Substitutions in a minibinder against a UspA domain protein

The starting design is a 66-residue minibinder that lies along a helix and the adjoining strand of a UspA domain-containing protein from Pseudomonadota. Structures and effects on binding alike come from computation, and nothing here is measured.

Target sequence: MRTYLVIVDETEEAALALRFAARRAAATGGGVQLLALVPKQAFNAFGGVQATIEQEARDRAEVLANGAAGSVLSDAGRMPKIGVRVGDAKTEVTAYLKDHPEVSALVLGAAKEGNPGPLVTHFSASPGSLPCPMIVVPGGMDPDRLDALS

Starting design: SKFDIDGLTEEDAKEIMFKMIEKFKKEFREKNKDAENKDYDFFDDEKYEKEMKEFIEEKKKEKKKQ

Predicted complex (target, then binder):
């Protein structure tokens, strides 16, 4: 069984990566795992307000994961596994992959213009540190072309 | 498991997953009242497969009556 890990965010390239992963999972009888990452930020706030701000950030990440899960159900007919993590993105993805050896590939979207993104940059600089292949889906890829290749 | 979503749109699928996630969150909060801001995974077992099938069938019935 092929299990594809997708990082959920609001970018167009992440949506393309998700579609690619969902289609590959459907074609291989595999699954999709979604990971929503919440950056850890220092807020100049009182304690009770700080806890509320952190819960609201998690709630927003969950809303993004809900939408992504719906896309997986629509594209692959499957209920994805969904994880939510708070922390530095590259650290949390690395830890997730260690904890989930069933993941067959990390699927990332690269921004259409400029810097491809912090995860693509990080893992491309040290690909030997990954326990599985990485698939990079270009942002701005023609949807018909993406569908033909997935 | 694979679910039969024939006749449903992507918007329908998103509504179904929203309901499933809200149900999970309610159950999670009841079991883990002191677990705020902790890492967690949704749908880590098969118990939600039955509920998913029920929500899918409910949505299909709604569309037939429209």

The binder's first helix rests on the target helix from Glu62 to Ser74, and its N-terminal loop touches target Leu73 and Gly77. A short binder strand around Tyr40 pairs with the target strand at Val84, while the following loop and second helix cover target Met79. Below, residues belong to the binder unless assigned to the target. Each design is made from, and compared with, the baseline, meaning the best design so far.

The first design, p.Glu10Asp/p.Asp44Gly, leaves computed binding about the same. The shorter Asp10 hydrogen-bonds to target Ser74 instead of Ser71 and sits near the like charge of target Asp75. Gly44 gives up a salt bridge to target Lys81, which appears dispensable.

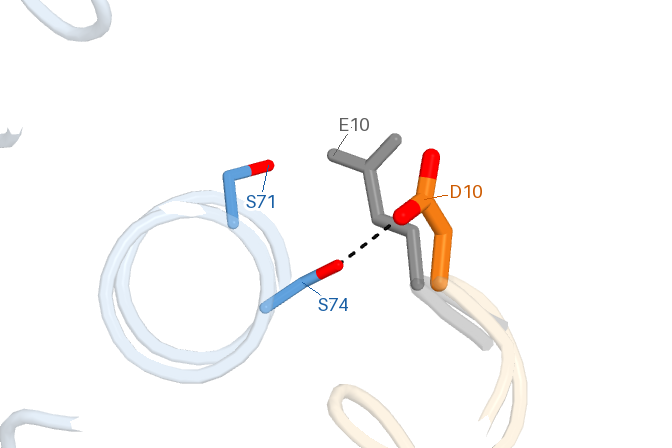
p.Glu10Asp with target Ser71 and Ser74; close-ups show old side chains in gray, new ones in orange and target residues in blue. Each close-up shows one of several predicted models, with close polar atoms joined by dashes; the discussion ignores those that don't recur across predictions.

With p.Lys14Leu/p.Tyr40Asn, computed binding drops sharply. The model cannot place this binder reliably. Lys14 had rested on target Gly67 and Gly70, and Tyr40 had lain against target Arg58 and Val84 while hydrogen-bonding to Glu62. Losing that large ring is a plausible cause, though either substitution could contribute.

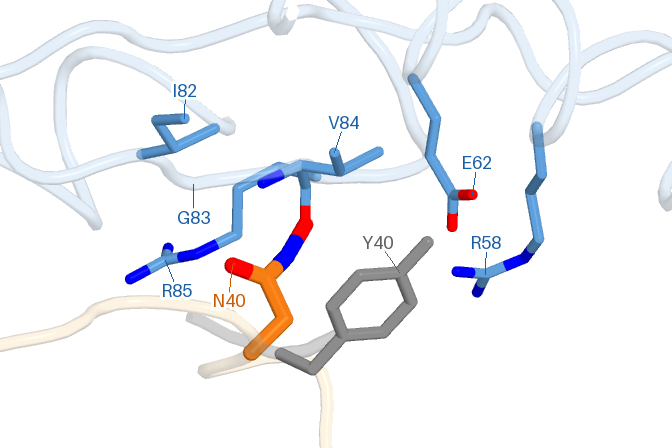
p.Tyr40Asn with target Arg58, Glu62 and Ile82 through Arg85.

The combination p.Ala13Met/p.Tyr40Glu/p.Asp41Gln is computed to be very unfavorable. Met13 keeps alanine's partners. Glu40 reaches target Arg85 and His100 but loses the tyrosine's hold on target Arg58, Glu62 and Val84. Gln41 loses the salt bridge to target Arg85, and its backbone pairs with target Ile82. New polar contacts seem a poor replacement for the ring.

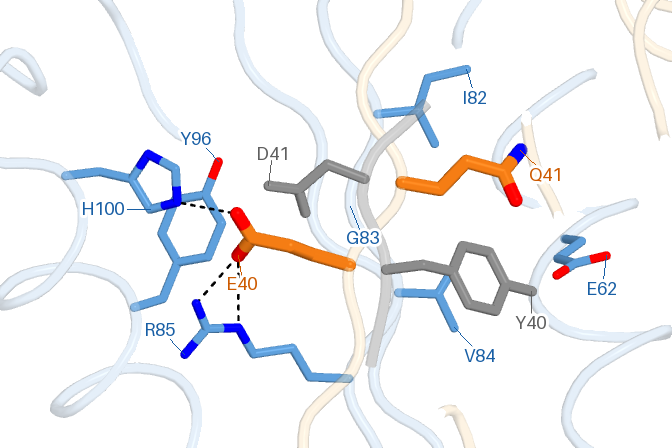
p.Tyr40Glu/p.Asp41Gln with target Glu62, Ile82 through Arg85, Tyr96 and His100.

With p.Ile5Met/p.Phe43Glu, the modelled interaction gets stronger. Met5 still touches target Leu73 but leaves Ser74. Phe43 had covered target Met79 and Ile82, whereas Glu43 only grazes the surface near target Lys81. The binder shifts, so that Tyr40 pairs with target Ile82 and Asp39 forms a salt bridge with target Arg85. This new seating may explain the gain, and both substitutions enter the baseline.

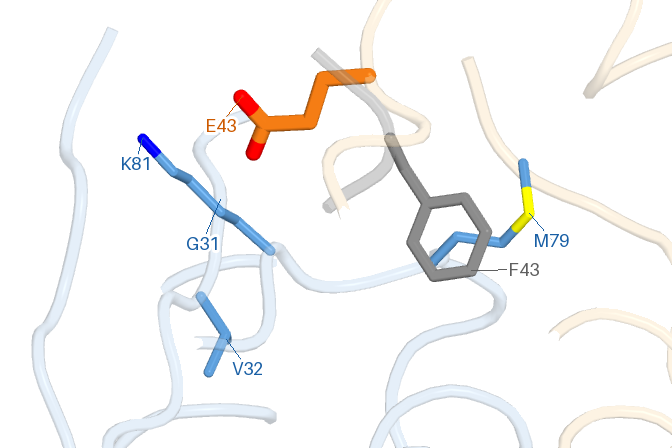
p.Phe43Glu with target Gly31, Val32, Met79 and Lys81, the old binder laid onto the new pose.

Next, p.Phe3Leu/p.Lys38Glu/p.Glu57Lys is computed to be neutral. Leu3 loses target Met79 but keeps the backbone hydrogen bond to target Gly77. Glu38 stays paired with target Val84, despite approaching the like charge of target Glu62. Both backbone bonds thus survive a change of side chain. Position 57 stays off the interface.

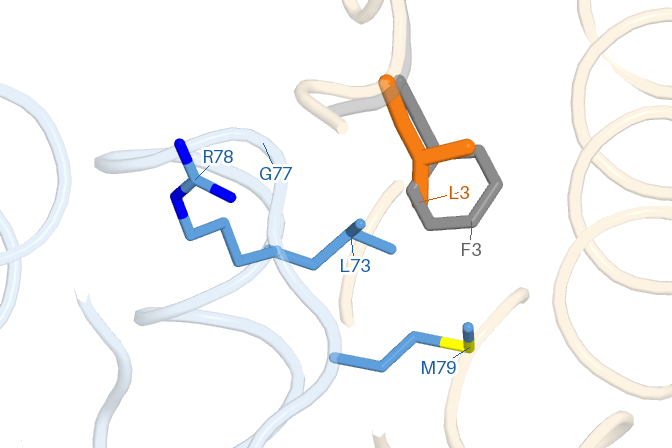
p.Phe3Leu with target Leu73, Gly77, Arg78 and Met79.

Computed binding falls steeply for p.Ala13Trp/p.Phe18Asn/p.Glu43Trp. No dependable placement emerges. Ala13 had fitted against target Gly70, Leu73 and Ser74, where tryptophan may be too bulky. Removing the Phe18 ring from target Asn66, or putting a large ring at the lightly contacting position 43, could also be responsible.

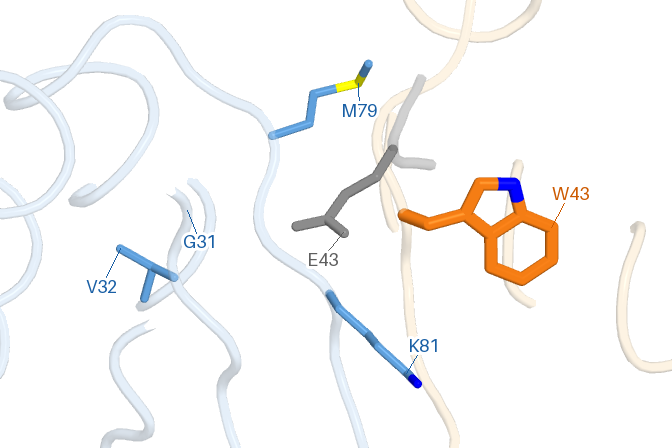
p.Glu43Trp with target Gly31, Val32, Met79 and Lys81, the variant laid onto the earlier design's pose.

The pair p.Glu10Gly/p.Asp41Glu is computed to be unfavorable. Gly10 loses the hydrogen bond to target Ser71 and only brushes Ser74, and glycine also tends to destabilize helices. Glu41 adds a salt bridge to target Lys81, yet the design still falls behind.

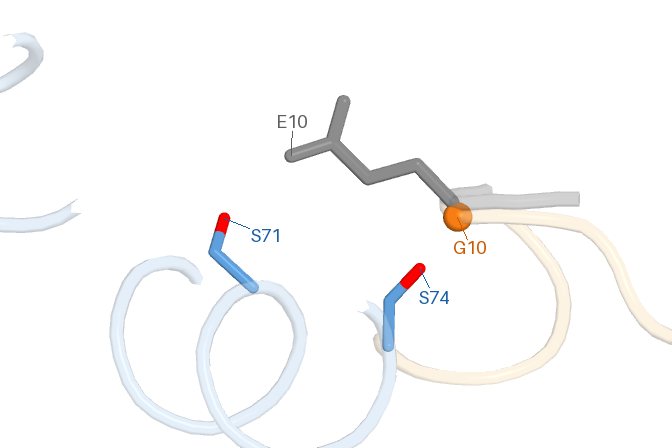
p.Glu10Gly with target Ser71 and Ser74.

For p.Phe18Leu/p.Ile21Met, the modelled interaction holds steady. Leu18 still lies against target Asn66 and adds a hydrogen bond to it through the backbone, while Met21 keeps target Asn66 and Ile82. These positions seem to accept other hydrophobic shapes.

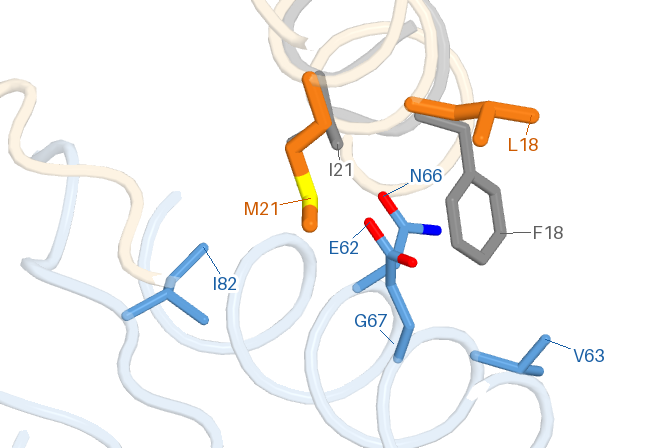
p.Phe18Leu/p.Ile21Met with target Glu62, Val63, Asn66, Gly67 and Ile82.

With p.Met17Leu/p.Ala35Asn/p.Asn37Asp, the modelled interaction gets much weaker. Leu17 touches target Ala69, Gly70 and Leu73 as methionine did, Asn35 stays clear of the target, and Asp37 gains a salt bridge to target Arg85. Tyr40 loses its hydrogen bond to target Glu62, but the contacts hardly explain so large a drop.

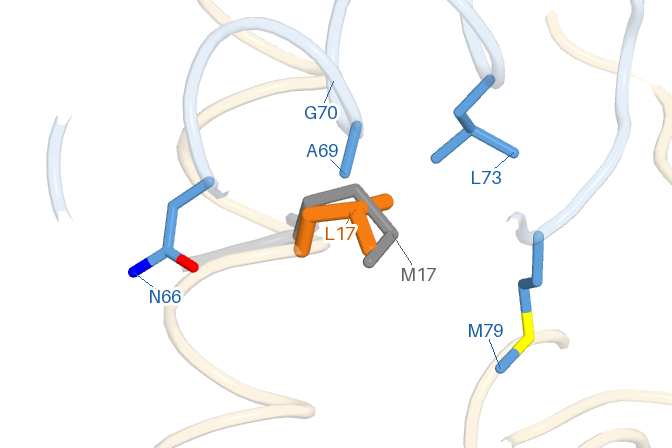
p.Met17Leu with target Asn66, Ala69, Gly70, Leu73 and Met79.

Computed binding barely moves with p.Glu10Val/p.Lys25Arg. Val10 keeps target Ser74 but cannot hydrogen-bond to Ser71. Arg25 turns a glancing contact with target Glu62 into a salt bridge. The effects may cancel, or both may be small.

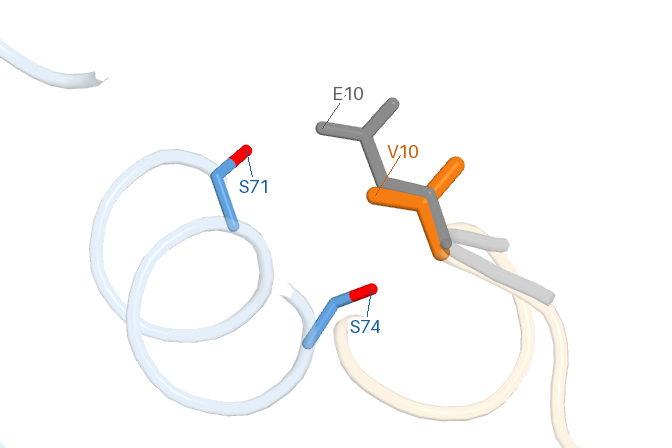
p.Glu10Val with target Ser71 and Ser74.

The design p.Met17Val/p.Lys38Gln/p.Asp39Gly is computed to bind about as well as the baseline. Val17 adds target Asn66 and Met79 to its partners, and Gln38 leans on target Arg58 while staying paired with Val84. Gly39 loses the salt bridge to target Arg85, which may offset those additions.

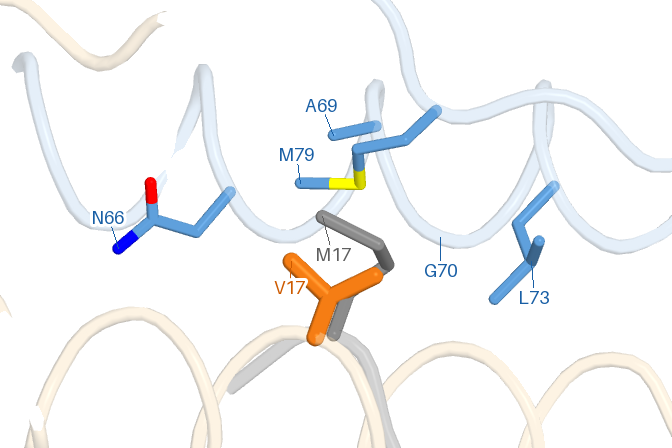
p.Met17Val with target Asn66, Ala69, Gly70, Leu73 and Met79.

Introducing p.Met5Thr/p.Ala13Asn/p.Ile21Met makes little difference to computed binding. Thr5 still meets target Leu73, and Asn13 keeps alanine's partners, so a modestly larger side chain appears to fit there. Met21 touches target Asn66 but no longer Ile82.

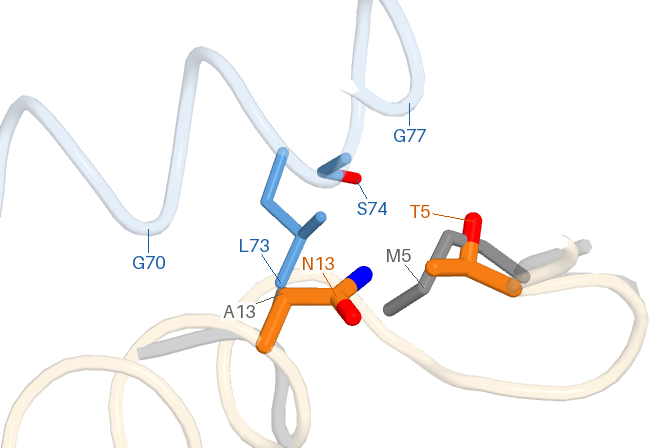
p.Met5Thr/p.Ala13Asn with target Gly70, Leu73, Ser74 and Gly77.

With p.Phe3Leu/p.Met17Val/p.Lys38Arg, computed binding goes up. Leu3 keeps only its backbone bond to target Gly77, and Val17 trades target Gly70 and Leu73 for Asn66 and Met79. Lys38 had offered just backbone pairing with target Val84. Arg38 adds salt bridges to target Asp59 and Glu62, a hydrogen bond to Gln55 and packing against Val84 and the like-charged Arg58. Asp41 and Glu43 also form salt bridges with target Lys81.

Arginine's broad, charged tip can engage several partners at once, and Leu3 and Val17 each appeared in a neutral design. Arg38 is therefore the likeliest contributor, although it is not tested alone. All three substitutions enter the baseline.

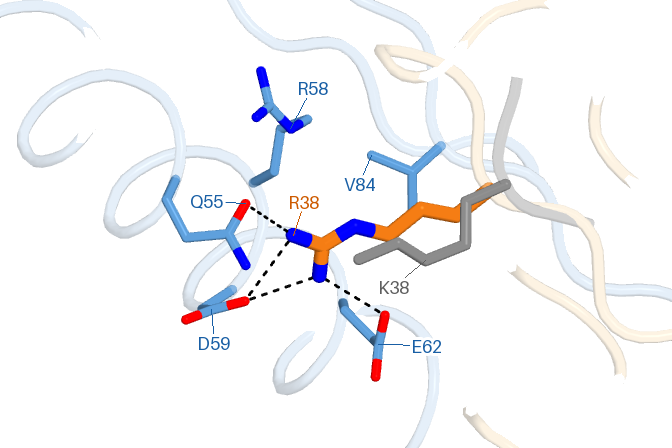
p.Lys38Arg with target Gln55, Arg58, Asp59, Glu62 and Val84.

Computed binding goes down with p.Lys2Ile/p.Asp41Glu/p.Met52Leu. Ile2 adds target Arg78 to its contact with Gly77, Glu41 keeps the salt bridge to target Lys81, and Leu52 stays on target Met79. Arg38 loses a backbone hydrogen bond to target Arg85, but such small differences leave the cause unclear.

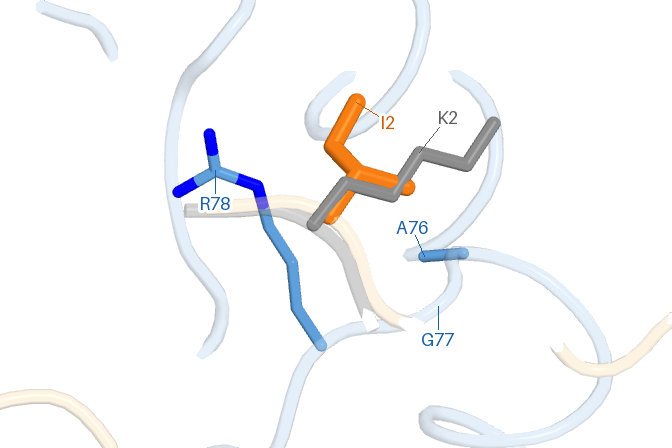
p.Lys2Ile with target Ala76, Gly77 and Arg78.

The modelled interaction weakens with p.Lys2Ile/p.Asp39Gly. Ile2 only skims the target loop around Gly77, and Gly39 gives up the salt bridge to target Arg85. The bridges from Lys25 to target Glu62 and from Glu36 to target Lys40 also disappear. Gly39 was tolerated in an earlier combination, so its effect may depend on context, or Ile2 may carry the cost.

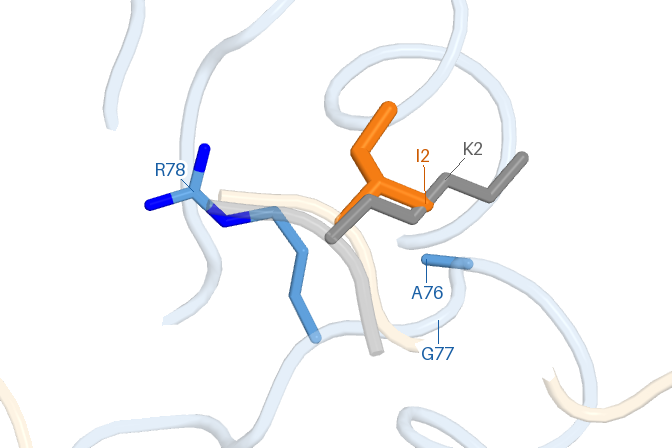
p.Lys2Ile with target Ala76, Gly77 and Arg78.

The design p.Leu3Phe/p.Arg38Gln/p.Asp41Glu is computed to be strongly unfavorable. Phe3 regains target Leu73, but the binder shifts and Glu41 turns from target Lys81 to Arg85. Gln38 contacts only target Arg58, losing the salt bridges and the pairing with target Val84. Glutamine was tolerated in place of lysine, which suggests that it costs more here because arginine was contributing more.

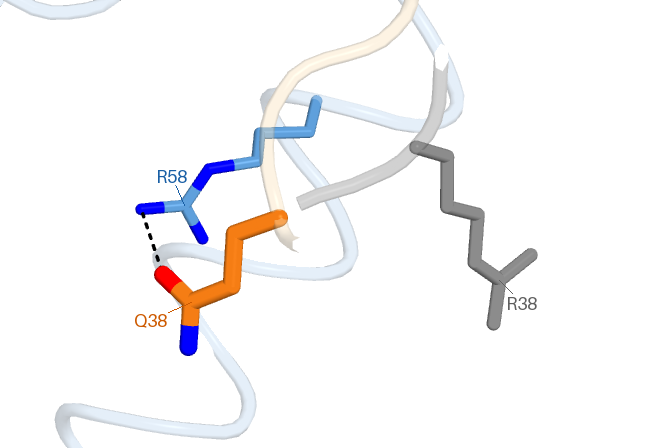
p.Arg38Gln with target Arg58, the old binder laid onto the new pose.

With p.Arg38Glu/p.Glu43Phe, computed binding declines. Glu38 stays paired with target Val84 and gains a salt bridge to Arg58, but it loses target Gln55 and Asp59 and faces the like charge of Glu62. Phe43 exchanges the bridge to target Lys81 for contact with target Met1 and Gly31. Either loss of charge matching could account for the result.

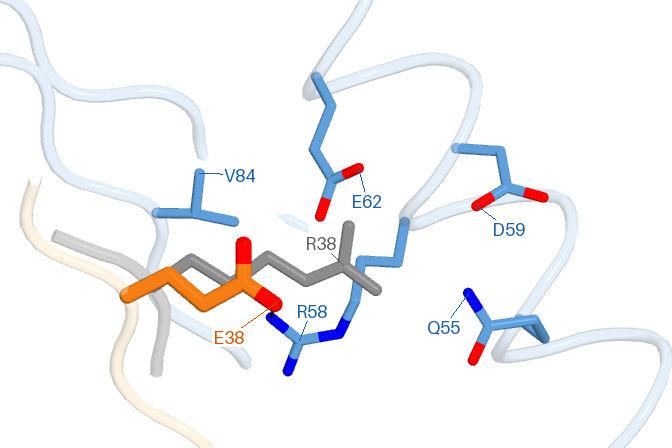
p.Arg38Glu with target Gln55, Arg58, Asp59, Glu62 and Val84.

The pair p.Ile21Arg/p.Phe42Met makes the modelled interaction weaker. Arg21 hydrogen-bonds to target Asn66, which isoleucine only grazed, but Phe18 loses its contact there. Met42 scarcely reaches target Met79, where the ring had rested, and the salt bridges from Lys25 and Glu43 are lost. Poorer hydrophobic packing may outweigh the new polar contact.

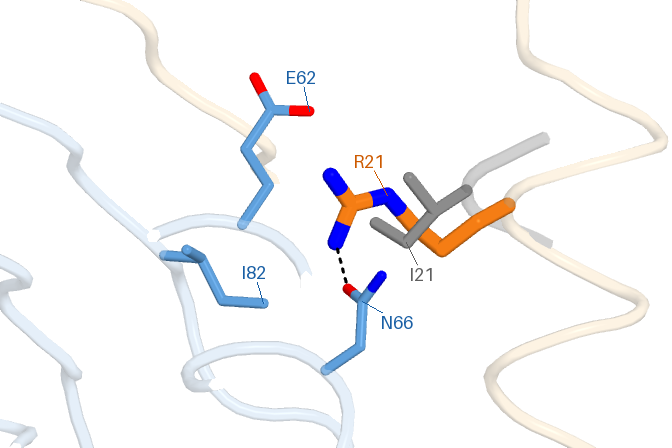
p.Ile21Arg with target Glu62, Asn66 and Ile82.

The combination p.Met5Ala/p.Phe18Leu/p.Ala35Val is computed to be unfavorable. Ala5 and Leu18 still touch target Leu73 and Asn66 respectively, Val35 stays off the interface, and Glu10 stops packing against target Ser74. Smaller side chains may cover less surface, but Thr5 and Leu18 were each tolerated earlier, so the contacts give no firm explanation.

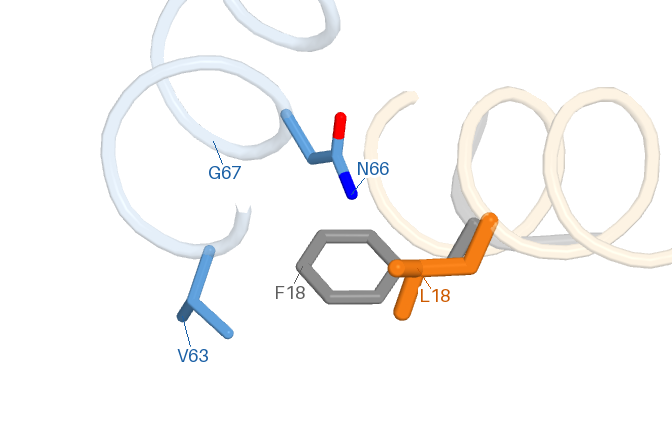
p.Phe18Leu with target Val63, Asn66 and Gly67.

The best design overall carries p.Phe3Leu/p.Ile5Met/p.Met17Val/p.Lys38Arg/p.Phe43Glu. Its computed binding is far stronger than that of the starting design, and its interface is predicted with confidence.

Final design: SKLDMDGLTEEDAKEIVFKMIEKFKKEFREKNKDAENRDYDFEDDEKYEKEMKEFIEEKKKEKKKQ

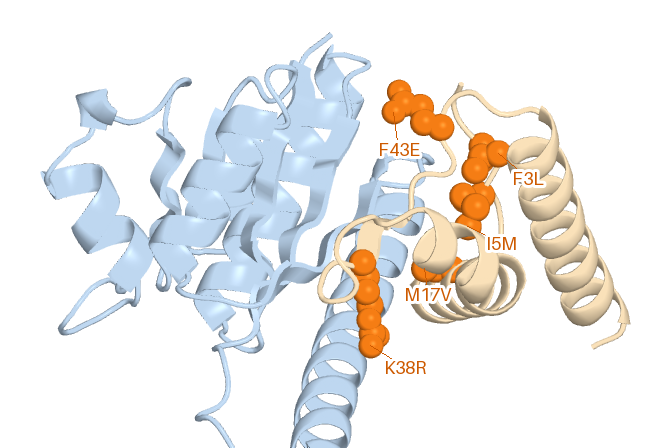
The final complex, with the target in pale blue, the binder in pale orange and side chains that differ from the start as orange spheres.

Against this target, the predictions favor a short binder strand paired with target Ile82 and Val84. They favor arginine at position 38, reaching target Gln55, Asp59 and Glu62, and tyrosine at position 40, lying against target Glu62 and Ile82. Acidic side chains suit the basic residues along that target strand, with Asp39 facing target Arg85, and Asp41 and Glu43 facing target Lys81.

Along the target helix, the predictions favor a small residue at position 13 against target Gly70 and Leu73, with hydrophobic side chains at 5, 17, 18 and 21. Phe42 and Met52 cover target Met79, and the backbone of position 3 holds target Gly77. Position 10 accepts acidic or hydrophobic side chains.

The predictions argue against replacing Tyr40 or Arg38, and more tentatively against tryptophan at 13, leucine at 17, glycine at 10, isoleucine at 2 and glutamate at 41. Each of these was tried only alongside other substitutions, so the individual effects remain inferences. An added salt bridge is no guarantee of stronger computed binding, especially when existing packing is lost with it.